# Side-chain choices in a minibinder for acyl carrier protein

A phenylalanine sits in a loop of the acyl carrier protein from Micromonospora, its greasy ring just a few residues from a run of acidic side chains. That mix of oil and negative charge continues across the neighboring helical surface, and together they form the site for a 92-residue minibinder. All structures and binding effects described here are computed, not measured.

Target sequence: MDGQTRREGGAVLERERVAEIVLREVVKLIKEEGGEDGEVSLQSGLADSGLDSLAFAVLVTRLEQSMGFDPFLALEDEIFPRTVGELVEVYVGNQMESVPPHR

Starting binder: SLPPEERRRKRREAHRRLARKLPGFSDFAFFKVGRILAPALEGPVNEEDAEELFREFEEILEKVARKKGLSEEDVERHREAFKEFLRELLAL

The predicted pose of the binder on its target:
Amino acid sequence: MDGQTRREGGAVLERERVAEIVLREVVKLIKEEGGEDGEVSLQSGLADSGLDSLAFAVLVTRLEQSMGFDPFLALEDEIFPRTVGELVEVYVGNQMESVPPHR
Amino acid sequence: SLPPEERRRKRREAHRRLARKLPGFSDFAFFKVGRILAPALEGPVNEEDAEELFREFEEILEKVARKKGLSEEDVERHREAFKEFLRELLAL
């Protein structure tokens, strides 16, 4: 048995849940921009989905509001997601079991 | 003053024009510019907001210029393009 998914619940969201959130926000934004939203998947190219540079920045801003953190503060500038799936991995990889700085 | 949706549309158009004037920026650098701009595109922008946006842009531009080896002339062109964009934001 090999897989990306951990069975244990905890402070981090499962990859599938993150993917659901990201796909939902991508679809919403495409509809707001007047585009076609019927084929969006993890393999969809962000640029090919009709999202220009500003729309993508709005998308990430909304995802920060939904996820509670900004994963792009931690990324090196040469790593840039090109697909919906890569964007999901950015959020999954940056919510690793970090404890909030203050409780 | 313009209705909010019309203001957003005009700001989006201005941002698209800006994007065409920043050829030295990588996809990641331009994404970072978009991230500093996104909140400003949703609401009113005053002079203090514009000054803060320019400072944040200057930090990004400095890194891009160093990494890409932009000439002083190219840096000034990028700076002027962003100032023009900010004037458009303030007018909306």

The loop phenylalanine is target F80. In the starting model, D27, F28 and F31 from the binder's second helix gather around it, while binder R35 pairs with target E64 and D70. The binder's first helix lies near target E33, D52, S53 and L54, and its third supplies K67, which pairs with target D77. Each trial mutates the best design so far, called the parent sequence, and is compared with it.

## Trial 1: F28R/G34I

The double mutation F28R/G34I is predicted to weaken binding. In the parent sequence, F28 rests against target F72, D77 and F80, and G34 only grazes target A57. The variant cannot be placed reliably on the target. Losing the ring or crowding the space beside the glycine could be responsible, but the effects cannot be separated.

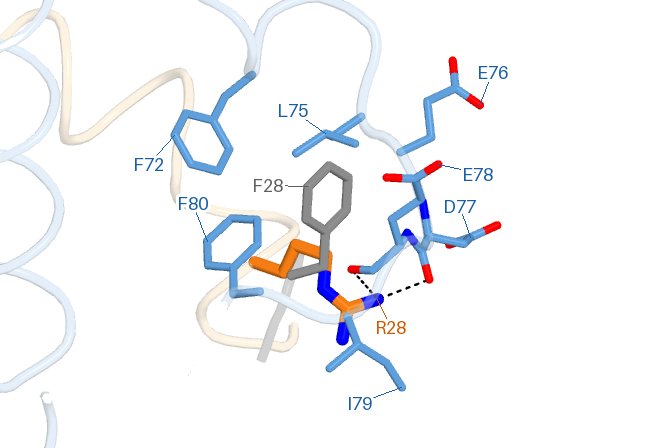
F28R near target F72, D77 and F80, with the old side chain in gray, the new one in orange and target residues in blue. The close-ups each come from a single predicted structure, whose polar contacts are dashed; some don't hold up in repeat predictions, and the text doesn't count them.

## Trial 2: F28I

F28I leaves predicted binding about the same, so the parent sequence stays. Isoleucine keeps the contacts with target D77 and F80 and exchanges F72 for L75. At this stage, a branched hydrophobic side chain appears able to stand in for the ring.

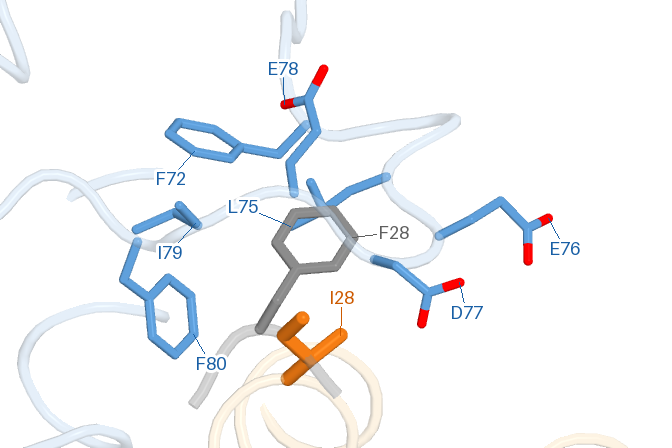
F28I beside target F72, L75, D77 and F80.

## Trial 3: R35L/E42Y

Together, R35L/E42Y come out behind in the prediction. Binder R35 normally lies along target A57 and V60, hydrogen-bonds to T61 and forms salt bridges with E64 and D70, whereas binder E42 merely brushes target V58. The variant has no dependable binding geometry. Position 35 has more to lose, though this pair alone cannot assign the blame.

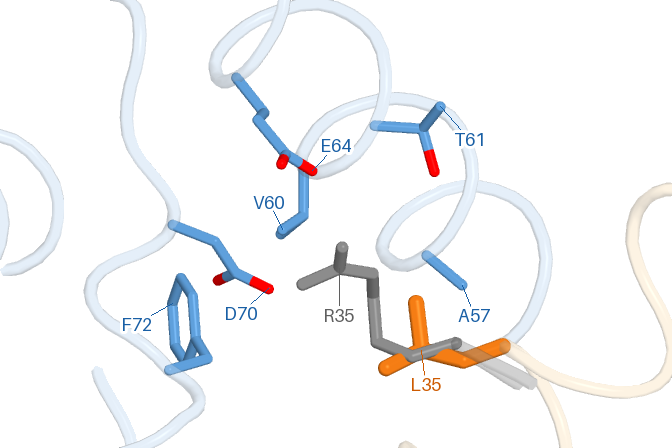
R35L among target A57, V60, T61, E64 and D70.

## Trial 4: A38G

A38G underperforms in silico. The alanine, on the binder's second helix, makes only glancing contact with target A57 and T61, yet without its methyl group the model finds no convincing placement. Glycine's flexibility may loosen the helix, or even this small amount of bulk may matter.

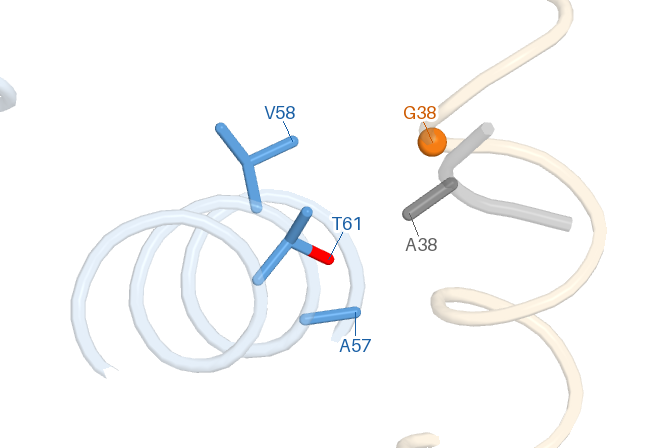
A38G opposite target A57, V58 and T61.

## Trial 5: F28K

With F28K, the prediction is essentially unchanged, and the mutation is not kept. Lysine loses the ring's contact with target F72 but still lies against D77 and F80. Its long carbon chain and positive tip plausibly suit a loop that is both greasy and acidic.

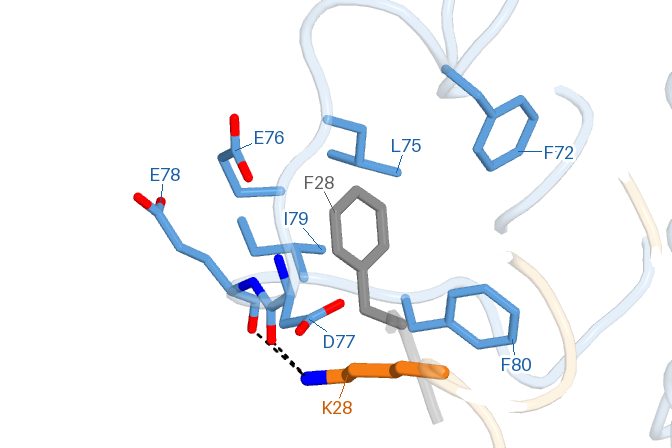
F28K alongside target F72, D77 and F80.

## Trial 6: R35L

On its own, R35L is predicted to destabilize the complex. No trustworthy arrangement emerges, so this mutation is harmful in the model even without E42Y. Leucine could offer a hydrophobic surface to target A57 and V60, but it cannot replace arginine's hydrogen bond to T61 or its salt bridges to E64 and D70, which likely explains the loss.

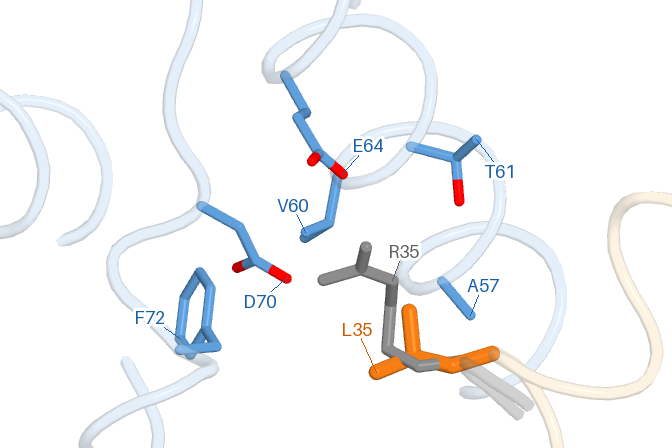
R35L facing target T61, E64 and D70.

## Trial 7: F30K

F30K comes out ahead in the prediction, and the variant becomes the parent sequence. The phenylalanine on the second helix pressed against target S53, while lysine hardly reaches it, so added contact is not the explanation. A large ring may be a poor partner for a small polar serine, and a positive charge may be welcome near an acidic target.

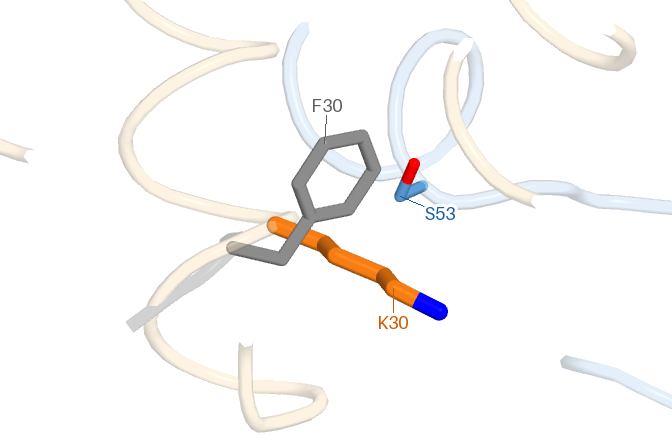
F30K next to target S53.

## Trial 8: F28K

Made on the parent sequence that now carries K30, F28K is expected to give a weaker binder. Here F28 contacts target L75, E76, D77 and F80. Lysine retains L75 and D77 and forms a salt bridge with the latter, but gives up E76 and F80. The charge pair apparently fails to repay the lost packing, although the same mutation was neutral in the starting design.

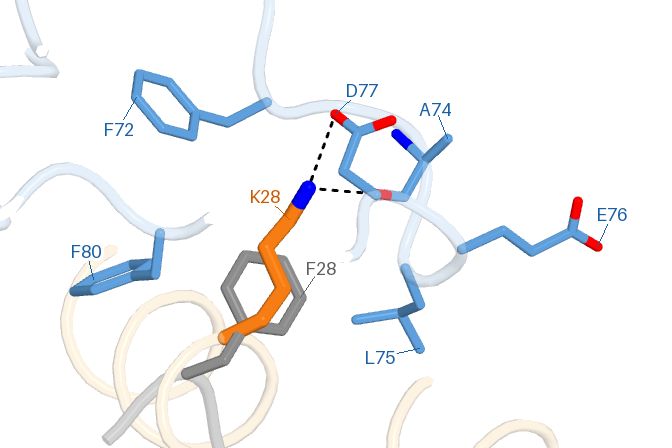
F28K with target L75, E76, D77 and F80.

## Trial 9: A38L

A38L is predicted to strengthen binding and is carried forward. In the current parent sequence, alanine touches only target V58, whereas leucine spreads across L54, A57 and V58. Binder R35 loses its contact with target V60, but fuller coverage of this hydrophobic patch seems to outweigh that. The earlier glycine result fits the same reading: position 38 benefits from nonpolar bulk.

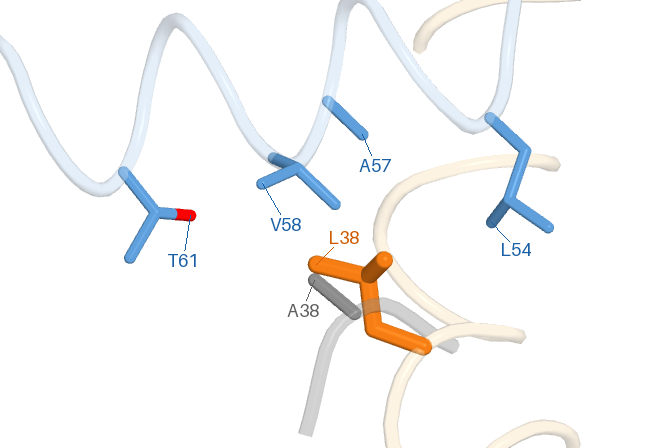
A38L against target L54, A57, V58 and T61.

## Trial 10: D27P

D27P makes little difference in silico and is set aside. Proline sits against target F80 just as aspartate does, suggesting that this contact does not need a negative charge. Position 27 is at the start of the second helix, where proline is usually easier to accommodate than in the middle.

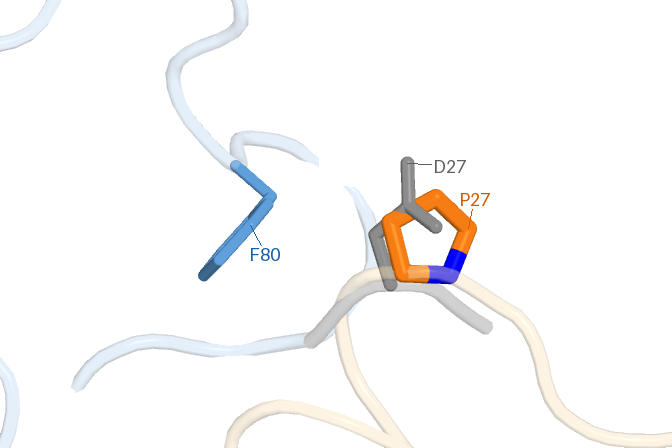
D27P beside target F80.

## Trial 11: S26M

The S26M variant comes out behind in the prediction. Serine, in the binder loop leading into the second helix, hydrogen-bonds to target D77. Methionine lacks the hydroxyl for that bond and finds no lasting contact of its own. Binder R12 gains a contact with target L54, but apparently not enough to compensate.

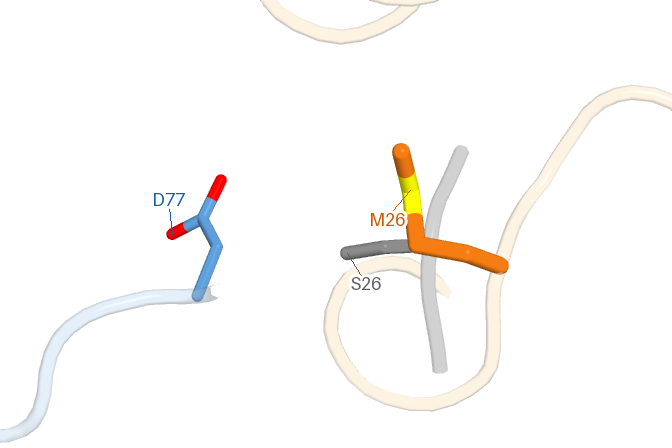
S26M near target D77.

## Trial 12: F31Y/L37V

F31Y/L37V outperforms the parent sequence in silico, and both mutations are kept. Tyrosine occupies the same pocket as phenylalanine, lined by target F56, A57, V60, F72 and F80. Valine, like the leucine before it, only skims target L54. On the first helix, binder R12 gains contact with L54, and binder H15 loses a hydrogen bond to target S53. These contacts do not clearly explain the gain, and neither mutation can be credited alone.

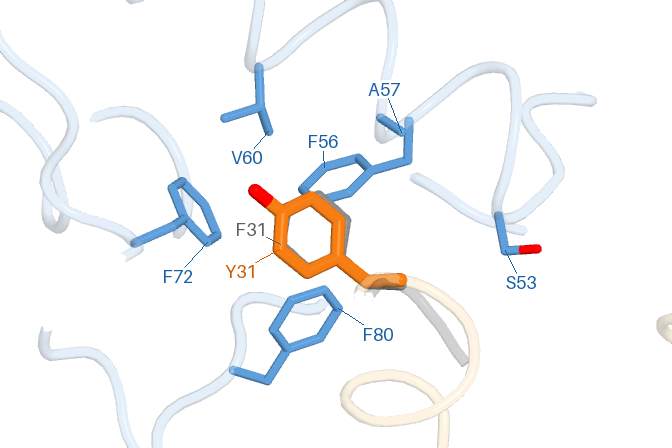
F31Y among target F56, A57, V60, F72 and F80.

## Trial 13: K30S

Predicted binding holds level with K30S, so lysine stays. Both side chains make only marginal contact with target S53. Because uncharged serine does about as well, the earlier gain at this position probably owes more to replacing phenylalanine with something polar than to adding a positive charge.

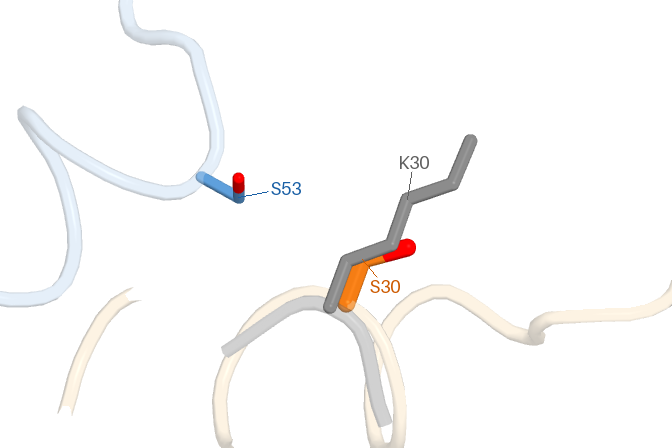
K30S alongside target S53.

## Trial 14: R35W

R35W is predicted to weaken binding. Tryptophan preserves arginine's contact with target A57, but the salt bridges to E64 and D70 disappear. As with leucine, hydrophobic bulk seems a poor substitute for a positive charge that reaches those acids.

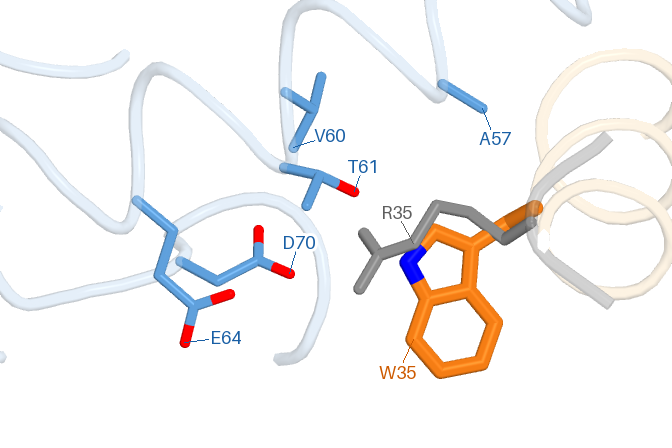
R35W opposite target A57, E64 and D70.

## Trial 15: H15W

H15W roughly ties with the parent sequence in the prediction and is not adopted. On the first helix, tryptophan maintains histidine's contact with target L54 and adds a hydrogen bond to target D52. Meanwhile, binder R16 loses its salt bridge to that same aspartate, so the gain and loss may cancel.

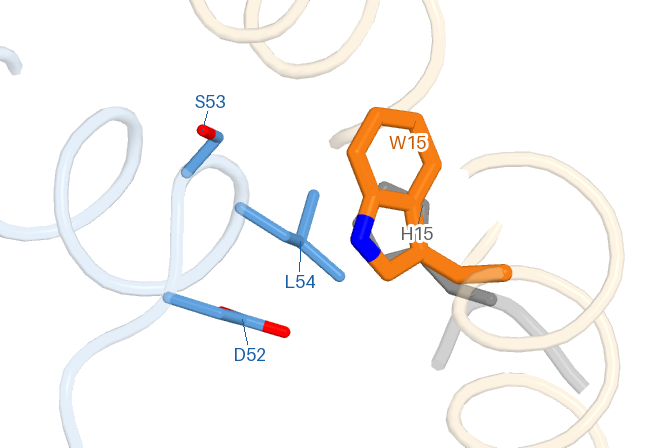
H15W near target D52, S53 and L54.

## Trial 16: R35P

R35P is expected to make a far weaker binder. The model can no longer settle on a bound arrangement. Proline removes the charge that pairs with target E64 and D70, and it also lacks the backbone hydrogen-bond donor needed within a helix. Distortion of the binder's main contact helix could explain why the penalty is so large.

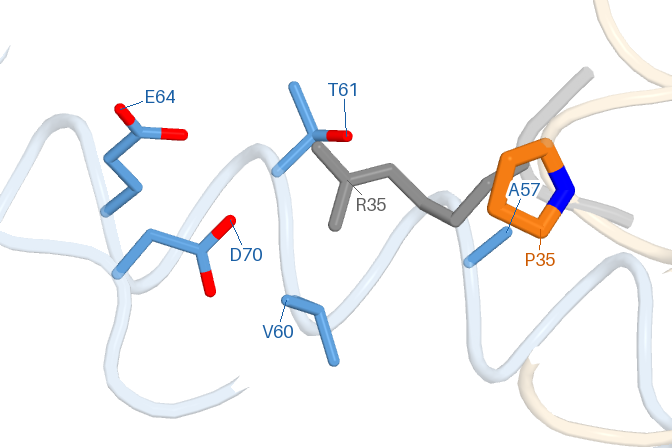
R35P facing target A57, T61, E64 and D70.

## Trial 17: F28K

Applied to the present parent sequence, F28K falls far behind in the prediction. Phenylalanine lies against target L75, D77 and F80. Lysine still meets D77 and F80, and trades the packing against L75 for a hydrogen bond to its backbone. So modest a change does not account for the size of the drop. This mutation has gone from neutral to unfavorable to strongly unfavorable, which suggests that the ring matters more as the surrounding sequence changes.

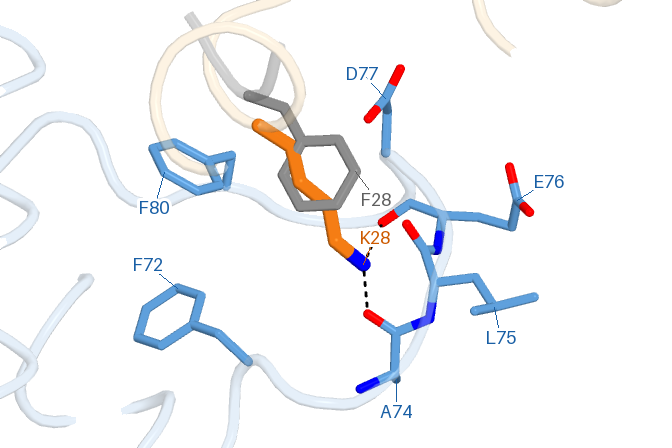
F28K beside target L75, D77 and F80.

## Trial 18: R11V

R11V is predicted to stabilize the complex and joins the parent sequence. The arginine on the first helix had no persistent target contact, and valine only brushes target L54. Elsewhere, binder H15 regains its hydrogen bond to target S53 and binder V37 settles against L54, while binder R12 and L38 lose contact with that leucine. The benefit may come from this rearrangement more than from valine's own contact.

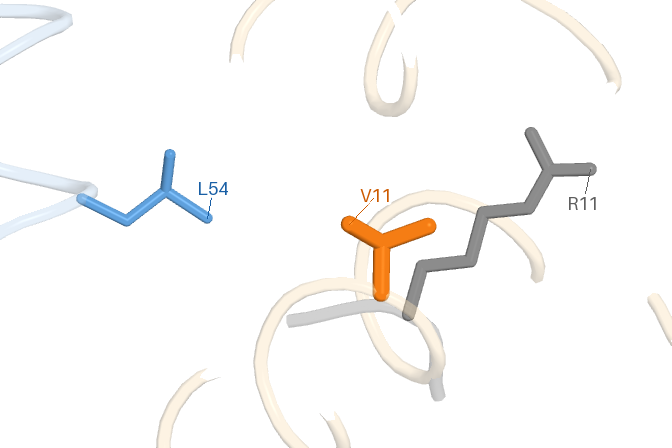
R11V next to target L54.

## Trial 19: D27E

D27E underperforms by a wide margin in silico. Aspartate sits against target F80, but glutamate, one carbon longer, only grazes L75 and F80, and the binder shifts position. Binder F28 loses target F80, binder Y31 loses target F56, and the hydrogen bond from binder H15 to target S53 breaks. New contacts, from binder R12 to target D52 and L54 and from binder K30 to target F56, do not appear to compensate. Since proline was tolerated here, length is a likelier problem than charge.

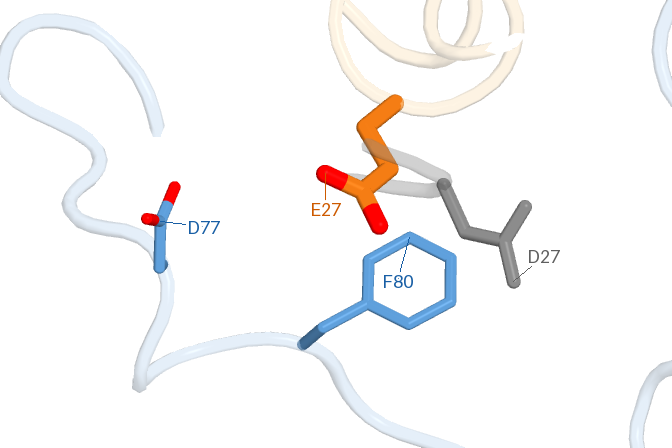
D27E near target D77 and F80, with the old binder laid onto the new pose.

## The resulting design

The best design is the one from trial 18, which carries R11V/F30K/F31Y/L37V/A38L. It is expected to be a far stronger binder than the starting design, and its interface is modelled with confidence.

Final binder: SLPPEERRRKVREAHRRLARKLPGFSDFAKYKVGRIVLPALEGPVNEEDAEELFREFEEILEKVARKKGLSEEDVERHREAFKEFLRELLAL

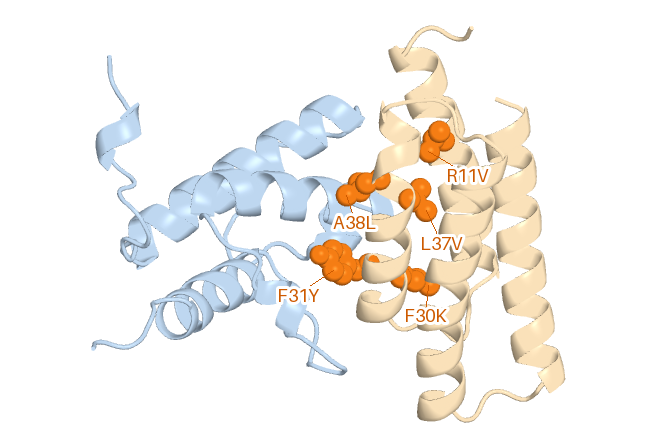
The final complex, with the target in pale blue, the binder in pale orange and side chains that differ from the start as orange spheres.

## What this target wants from a binder

The predictions favor a helix that covers the target's hydrophobic surface while positive side chains reach the surrounding acids. At the center, an aromatic residue at binder position 31 fills the pocket formed by target F56, A57, V60, F72 and F80. Leucine is favored over smaller residues at position 38, where it covers target A57 and V58, and binder H15, V37 and L41 meet target L54. Phenylalanine is the safest choice at position 28, against target L75 and F80, even though the starting design tolerates substitutes.

Among the charged residues, binder R35 has the strongest support: it pairs with target E64 and D70, and leucine, tryptophan and proline all fare worse in the prediction. Binder R12 and K67 add salt bridges to target E33 and D77 respectively, though neither is varied here.

At the edges, the predictions favor serine over methionine at binder position 26, a compact residue at 27, a polar one at 30 and valine over arginine at 11. They argue against lengthening D27 to glutamate, putting lysine at 28 in the later designs, shrinking position 38 to glycine or removing the charge at 35, above all with proline.